Antibody Fv design against a Geobacter phage protein

The target is a phage protein from an unclassified Geobacter, possibly just one domain of it: MDLLSQDNVDQFRAAMRSVTDTFHKSPVTLRRASGEEIDLLAGLKPDDQEDYSVVHGERYVRDAHSEMVERWVVSFNRDYLAAQGLMDPETGEPLINPDDWIVIKGKRFAIIELTDRGLFRGIPILLKLIVQR

The starting Fv, numbered sequentially along each chain, is: VH: DVQLQESGPSLVKPSQTLSLTCSVTGDSVSLRSLSWIRKFPGNRLEYMGYVFSDGETSYNPSLKSRISITRDTSKNQYYLDLNSVTTEDTATYYCANLSNGYWGQGTLVTVSA VL: DIVLTQSPATLSVTPGNSVSLSCRASQSVRSYLHWYQQKSHESPRLLIKYASTLMSGIPSRFSGSGSGTDFTLSINSVETEDFGMYFCQQNLGGPLTFGGGTKLEIK

A model of the two together, with the target as the first chain:
């Protein structure tokens, strides 16, 4: 079946890479707890903060200390991350640790979620992070 | 090329503060972050902490109550303060950027009365 | 803290022979495992990053392998300049930690 060929997968990945290269223009820094800092270009958008009930102990009640919680969705193309040396070539896993931080406009954000997106034939194309300050 | 050089006293008395300076010289390559690492007698290495490019720090929890790492960007210098030292803090102290593999020469600090 | 256990503690080898040095982590460090060489009176020298990536300027007789908890540094045809201490280091989680080292010595 033509849609299952390796050439079709490669064409889809190249098309998605071209799309994300066009729209992923926001500078961020990946900061490892180990002290490494890597400048990257990402897709950024504010996260909709719907239904953040008391489901997890990891969530802050927003009025406990009268503090505002700032959240972002940070997106990367996985082939872009590979070109940055941030993909494990043997396992295919991103070399982005939940204990790492994302620095956006000089502010440090904790990574609270990593998810694969944009699957084609079961192959993820994008990595999305939910980050919070 | 980038060079890192540790400086400071080689002898410190117990209960005092150990203070070291790391000077970065050479080509105009700017280090983004810097770590302090020490090597005890018997070749055991211990990570002490990092200071990042914006001045934020990350410390080894075993040292968190005693350690302070700071920087002076105008002098290209980084500083280590370790409070309330004991003879167990006797070690060779290195400044390093681990991601690039740059290490200073190391300086032996002996803590004794 | 993630404990890195290196074995053997000392490895005697005749130049020209090949050796393998082991590093075992107390929990998975994925591929966040790096290898250093330290000769007498010198600073540590980074050989390999992320388990298998050889640093620029390091001879090709050095190689690394492994992921998760078990890692190996291999040296094909050991040369006299290779004798010294070898350390593994992880930077995945908790404070960074180093292994206790393997001394590579002649004979």
């Amino acid at each position: 079946m033509d849609l299952l060929s390796q050439d079709n997968v490669d064409q889809f990945r190249a098309a998605m890479r071209s799309v994300t290269d066009t729209f992923h223009k926001s500078p961020v820094t990946l900061r490892r707890a180990s002290g490494e800092e890597i400048d990257l270009l990402a897709g950024l958008k504010p996260d909709d903060q719907e239904d953040y009930s008391v489901v997890h102990g990891e969530r802050y009640v927003r009025d406990a200390h009268s503090e505002m919680v700032e959240r972002w969705v940070v997106s990367f193309n996985r082939d872009y991350l590979a070109a940055q040396g941030l993909m494990d070539p043997e396992t295919g896993e991103p070399l982005i640790n939940p204990d790492d931080w994302i620095v956006i406009k000089g502010k440090r954000f904790a990574i609270i979620e990593l998810t694969d997106r944009g699957l084609f034939r079961g192959i993820p194309i994008l990595l999305k992070l939910i980050v919070q300050r | 090329d980038v060079q890192l050089q540790e400086s400071g006293p080689s002898l410190v008395k117990p209960s005092q503060t150990l203070s070291l300076t790391c000077s970065v010289t050479g080509d105009s390559v700017s280090l983004r972050s810097l770590s302090w690492i020490r090597k005890f007698p018997g070749n055991r290495l211990e990570y002490m902490g990092y200071v990042f490019s914006d001045g934020e720090t990350s410390y080894n929890p075993s040292l968190k109550s005693r350690i302070s790492i700071t920087r002076d960007t105008s002098k290209n210098q980084y500083y280590l303060d370790l409070n309330s030292v004991t003879t167990e803090d006797t070690a060779t102290y290195y400044c390093a950027n681990l991601s690039n593999g740059y290490w200073g020469q190391g300086t032996l600090v002996t803590v004794s009365a | 803290d993630i404990v890195l256990t290196q074995s053997p503690a000392t490895l005697s080898v005749t130049p020209g022979n090949s050796v393998s040095l082991s590093c075992r982590a107390s929990q998975s460090v994925r591929s966040y495992l790096h290898w250093y060489q330290q000769k007498s009176h010198e600073s540590p020298r980074l050989l390999i990053k992320y388990a298998s990536t050889l640093m620029s300027g390091i001879p090709s007789r050095f190689s690394g392998s492994g992921s998760g908890t078990d890692f190996t540094l291999s040296i094909n045809s050991v040369e006299t300049e290779d004798f010294g201490m070898y350390f593994c280091q992880q930077n995945l989680g908790g404070p960074l930690t180093f292994g206790g080292g393997t001394k590579l010595e002649i004979k």

Nothing here was measured; all structures and binding outcomes are computed predictions.

1. The predicted effect of VH Y50→K + VH S99→Y + VL L92→G on binding, judged against the starting design, is a large reduction. VH Y50 had rested against target S34 and G35, VH S99 against target E36, and VL L92 against target N97. The variant cannot be placed reliably, but losing a ring and a leucine while crowding a serine's space could plausibly spoil the fit. The starting design remains the incumbent.

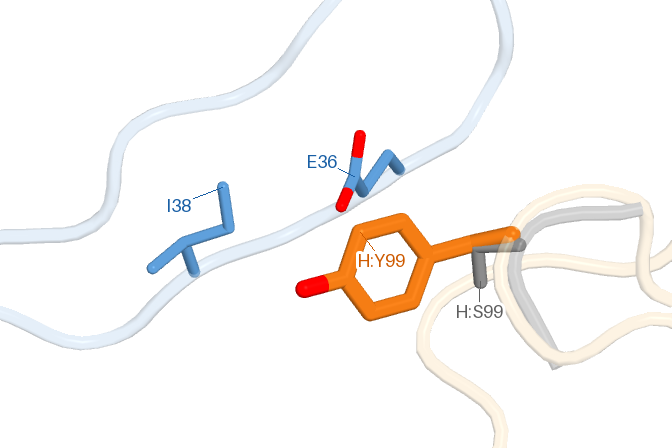
VH S99→Y near target E36 and I38, overlaid on the earlier pose, with the old side chain gray, the new one orange and target residues blue. These views use one predicted model apiece and draw its polar contacts as dashes; the discussion ignores those that don't recur across predictions.

2. For binding to the target, VH R32→K + VH F52→R + VL Y32→L is predicted to be very harmful, and is dropped. No dependable pose emerges. Lysine preserves the charge that paired with target D39, so I suspect the lost rings. VH F52 lay across target R31, G35 and E37, where an arginine risks repulsion from R31. Leucine cannot reproduce the hydrogen bonds from VL Y32 to target R32 and the L95 and I96 backbone.

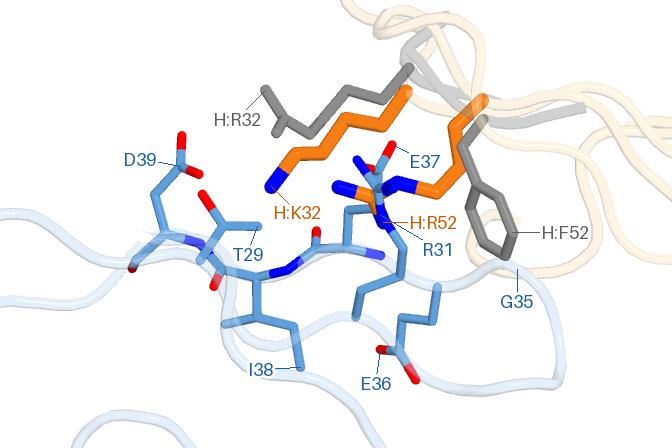
VH F52→R + VH R32→K overlaid on the earlier pose, near target R31, G35, E37 and D39.

3. Engineered into the incumbent, VL V29→I + VL S31→A + VL T53→N + VL G94→S tightens predicted binding. In CDR-L1, VL A31 trades a hydrogen bond to target D88 for packing against D88 and L95, a setting that suits a methyl group. In CDR-L2, VL N53 reaches the backbone of target G85, which threonine did not engage. VL I29 and VL S94 make no lasting contact, while VL G66 gains a backbone hydrogen bond to target E90. The credit cannot be divided, and all four replacements enter the new incumbent.

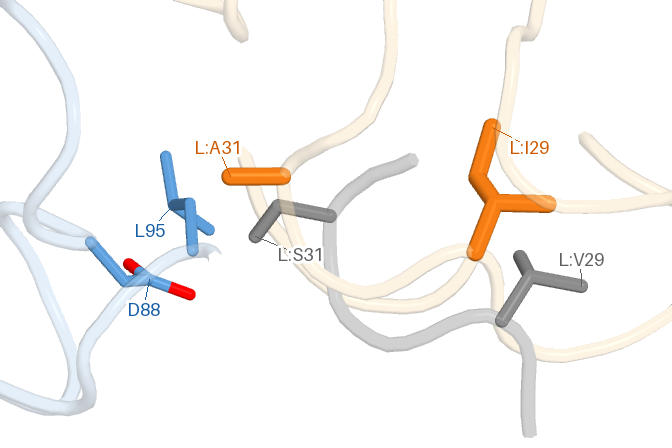
VL S31→A + VL V29→I, with target D88 and L95.

4. Provided VL R30→D + VL A31→N + VL N91→Y is present, the binder's hold is expected to loosen sharply. The hydrogen bonds from VL R30 to the target P94 backbone and from VL N91 to target E36 are both at stake, as is the snug fit of VL A31. With no trustworthy pose, I can only infer that aspartate is unwelcome beside this acidic loop, or that the larger residues crowd it. The incumbent stands.

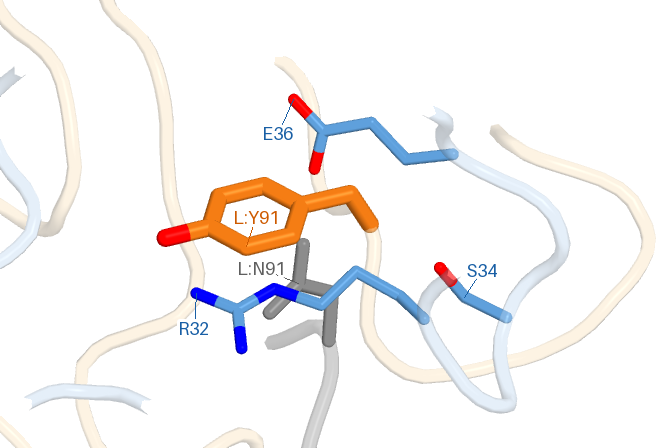
VL N91→Y, with target R32, S34 and E36.

5. If VH E56→V + VL G93→N + VL L96→V is made, the binder is predicted to bind better. VH E56 only grazed target R108, whereas valine settles against it, perhaps exploiting the arginine's aliphatic stem. VL V96 still touches target S34, and VL N93 makes no steady contact. Nearby, VH Y47 gains a hydrogen bond to the target S34 backbone, while VH S53 loses its bonds to target E37. The benefit may lie in this resettling, and the whole set is carried forward.

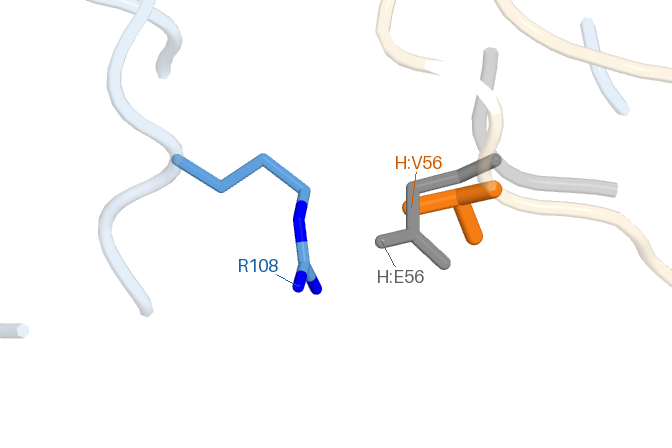
VH E56→V beside target R108.

6. The computed effect of VL A31→K + VL Y50→Q + VL V96→L, relative to the incumbent, is a steep fall in binding. The pose becomes uncertain and the set is discarded. VL Y50 had hydrogen-bonded to target R32 and E36 while nestling against I38, L86 and L95; glutamine offers polar groups but no comparable flat surface. Lysine may also overfill the space at VL 31. Leucine at VL 96 merely restores a residue that earlier designs accommodated.

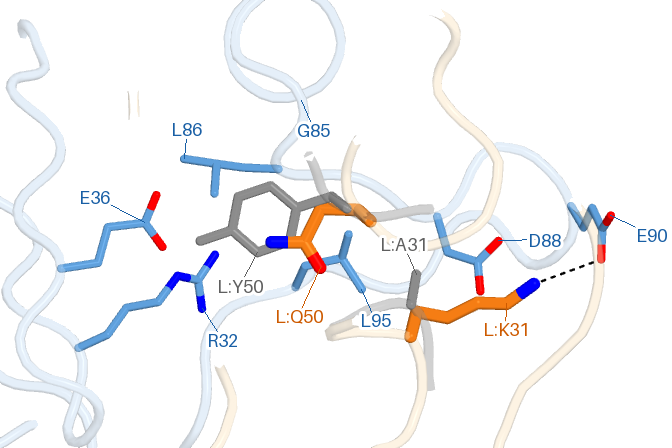
VL Y50→Q + VL A31→K, with target R32, E36, L86, D88 and L95.

7. For predicted binding, VH R32→G + VL Y32→H + VL N91→Y is severely detrimental. Glycine gives up the salt bridge to target D39, and histidine probably falls short of the target L95 and I96 backbone reached by VL Y32. Tyrosine again displaces VL N91, whose compact amide now bonds to target S34 and E36. No credible pose separates these explanations, and the incumbent is unchanged.

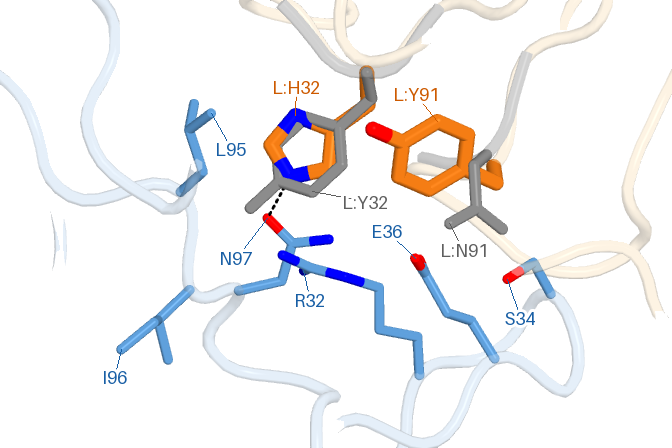
VL Y32→H + VL N91→Y, with target R32, S34, E36, L95, I96 and N97.

8. Introduced into the incumbent, VH R32→H + VH S33→H + VL K49→S greatly weakens predicted binding. VH R32 and the framework residue VL K49 had formed salt bridges with target D39 and E36, respectively, which neither a mostly neutral histidine nor a serine is likely to sustain. A ring at VH 33 may also be too bulky where serine bonded to the target G35 backbone. The variant has no reliable placement and is set aside.

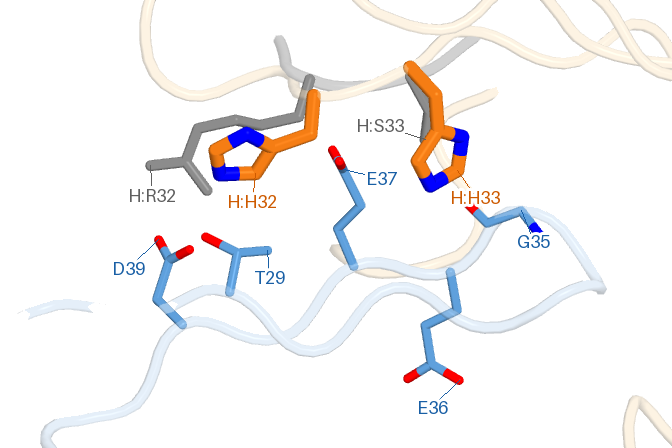
VH S33→H + VH R32→H overlaid on the earlier pose, near target G35, E37 and D39.

9. With VH F52→L + VL R30→S + VL S52→K present, the binder's grip is expected to hold about level. Leucine covers the same target R31, G35 and E37 as phenylalanine, suggesting that aromaticity is dispensable here. VL S30 loses the bond to the target P94 backbone, while VL K52 forms salt bridges with target D88 and E90, which serine did not reach. Gains and losses may cancel, and the incumbent stays.

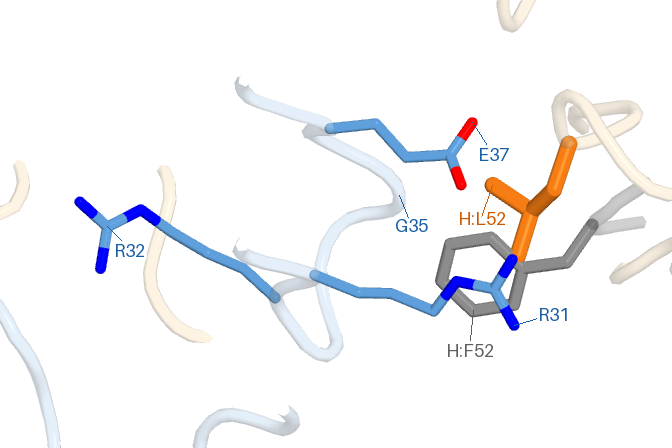
VH F52→L against target R31, R32, G35 and E37.

10. If VH F52→Y + VH S53→E + VH S99→H is made, the binder is predicted to bind far worse. Glutamate brings negative charge toward target E37, and tyrosine adds a hydroxyl to a ring already lying against that strand. In CDR-H3, histidine replaces a serine bonded to the target E37 backbone; as in step 1, a ring may not fit there. These remain inferences, since the pose is unresolved, and nothing is retained.

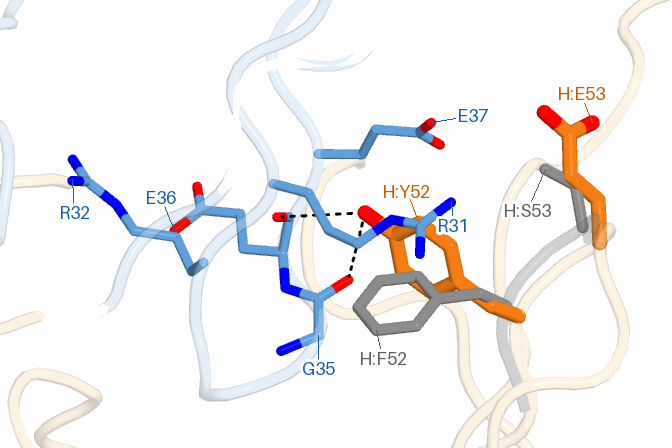
VH F52→Y + VH S53→E, with target R31, G35, E36 and E37.

11. Judged against the incumbent, the modelled effect of VH Y50→H + VH D54→E + VL Y50→M + VL N91→K is a large reduction in binding. Again no convincing pose results. VH Y50 had bonded to the target A33 backbone, and VH D54 had paired with target R31 and R108; both interactions may depend on side-chain length. Methionine keeps hydrophobic bulk at VL 50 but cannot match tyrosine's hydrogen bonds, and lysine may be too long at VL 91. The set is rejected.

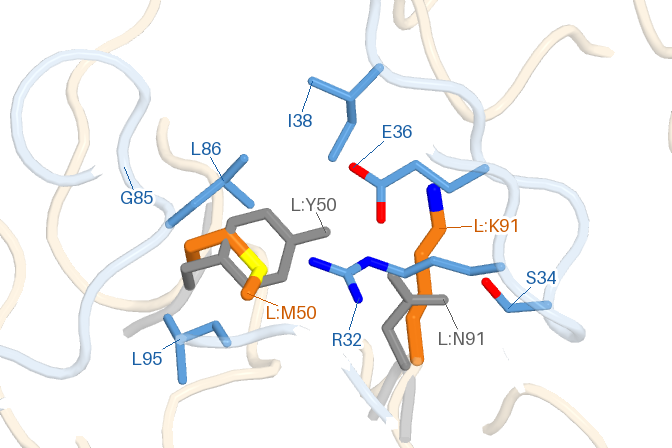
VL Y50→M + VL N91→K, with target R32, S34, E36, I38, L86 and L95.

12. For binding, VH R32→K + VH F52→L + VH L98→R is predicted to be harmful. VH K32 keeps the salt bridge to target D39 and adds contact with E37, while VH L52 preserves the old packing. VH R98 bonds to the backbone of target S34, a residue leucine only brushed, but VH Y47 loses its own bond to that backbone. Arginine may be intruding on a settled arrangement, although the step does not isolate it. The incumbent stands.

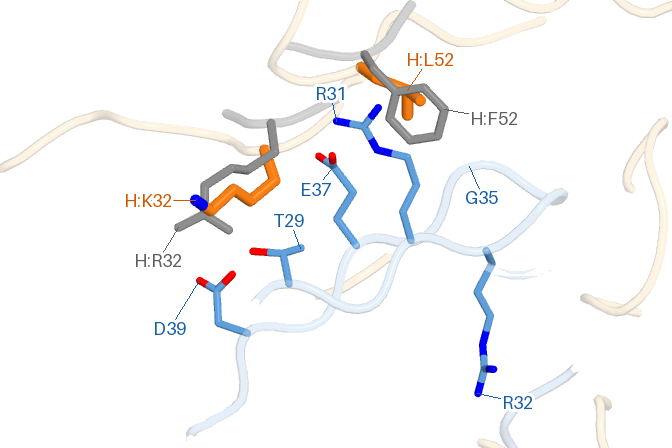
VH F52→L + VH R32→K, with target R31, G35, E37 and D39.

13. Built into the incumbent, VH R32→K + VH S53→T + VL P95→L strengthens predicted binding. VH K32 again pairs with target D39 and leans against E37, while neither VH T53 nor VL L95 steadily touches the target. VL R30 and VL Y32 gain hydrogen bonds to target N97, and VL N91 takes over packing against target S34 from VL V96. The lysine and the N97 bonds also appeared in step 12, so contacts alone do not explain the gain. This becomes the incumbent.

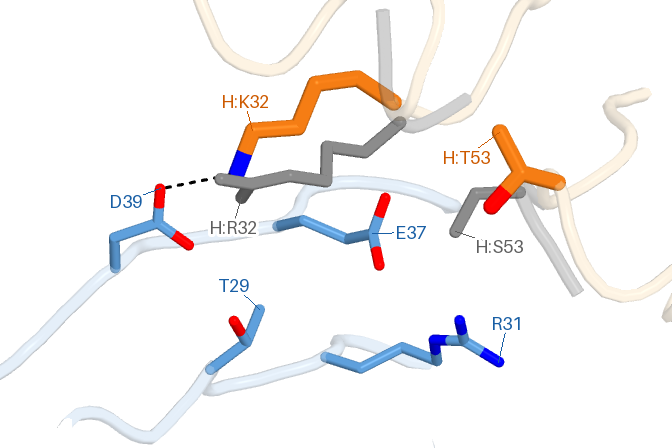
VH R32→K + VH S53→T, with target T29, R31, E37 and D39.

14. Provided VH Y50→V + VH F52→W + VL K49→I + VL Y50→Q is present, the hold on the target is expected to loosen. VH W52 keeps its predecessor's contacts and adds a bond to the target G35 backbone. However, VH V50 no longer reaches target A33 or S34, VL I49 forfeits the salt bridge to target E36, and VL Q50 retains only target L95 from tyrosine's broad footprint. These losses probably outweigh the addition, and the set is dropped.

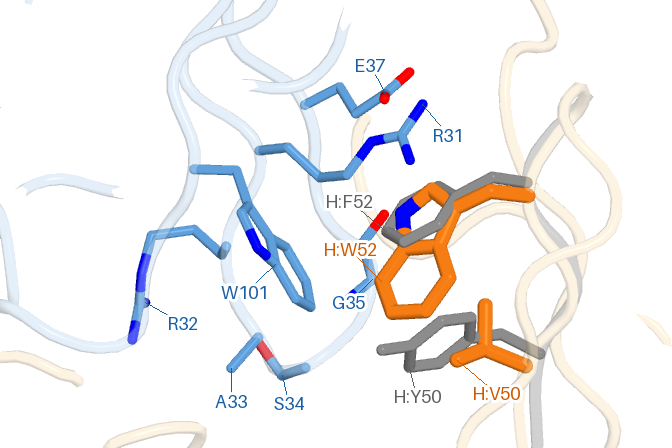
VH F52→W + VH Y50→V, with target R31, A33, S34, G35 and E37.

15. If VL K49→R + VL N53→E + VL S94→A is made, the binder is predicted to bind worse. Although still positive, VL R49 leaves target E36 for the Q84 backbone, so geometry seems to matter alongside charge. VL E53 lacks the amide donor that served the target G85 backbone and only skims that region. VL A94 touches target A33 as serine did, making it the least likely cause. The incumbent is kept.

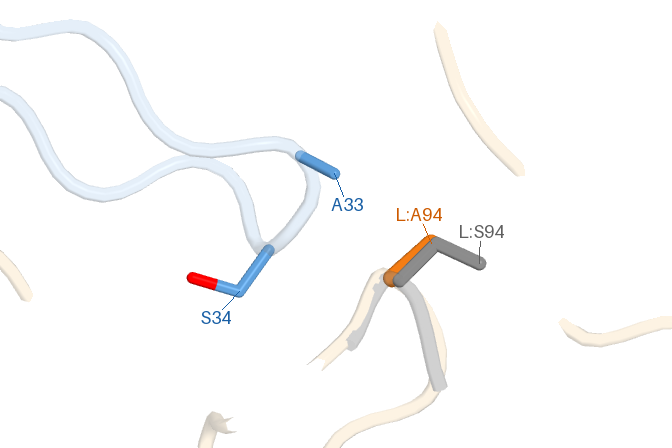
VL S94→A beside target A33 and S34.

The best design combines the replacements from steps 3, 5 and 13. It has a confidently modelled interface and is predicted to bind far better than the start: VH: DVQLQESGPSLVKPSQTLSLTCSVTGDSVSLKSLSWIRKFPGNRLEYMGYVFTDGVTSYNPSLKSRISITRDTSKNQYYLDLNSVTTEDTATYYCANLSNGYWGQGTLVTVSA VL: DIVLTQSPATLSVTPGNSVSLSCRASQSIRAYLHWYQQKSHESPRLLIKYASNLMSGIPSRFSGSGSGTDFTLSINSVETEDFGMYFCQQNLNSLVTFGGGTKLEIK

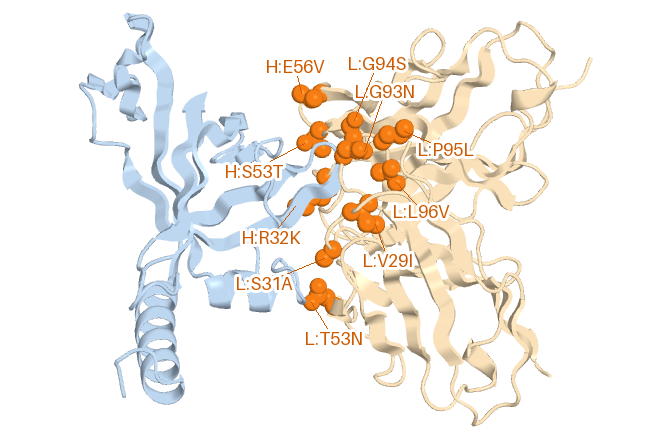
The final complex, with the target pale blue, the binder pale orange and side chains that differ from the start as orange spheres.

The predictions favor a binder that clasps the target's R31–D39 hairpin and the neighboring G85–N97 loop. Tyrosines at VH 50, VL 32 and VL 50 carry much of the interface, combining broad packing with hydrogen bonds. VH 52 suits a hydrophobic residue, phenylalanine or possibly leucine. The preferred charges are lysine or arginine at VH 32 for target D39, lysine at VL 49 for target E36, and aspartate at VH 54 for target R31.

Close approaches appear to need small residues: serine at VH 33 and VH 99, and alanine at VL 31. Asparagine supplies well-placed hydrogen bonds at VL 53 and VL 91. Because every step combined several replacements, these preferences are inferences. On that basis, avoid removing the key tyrosines, crowding the compact positions, or adding acidic side chains near the target's own carboxylates.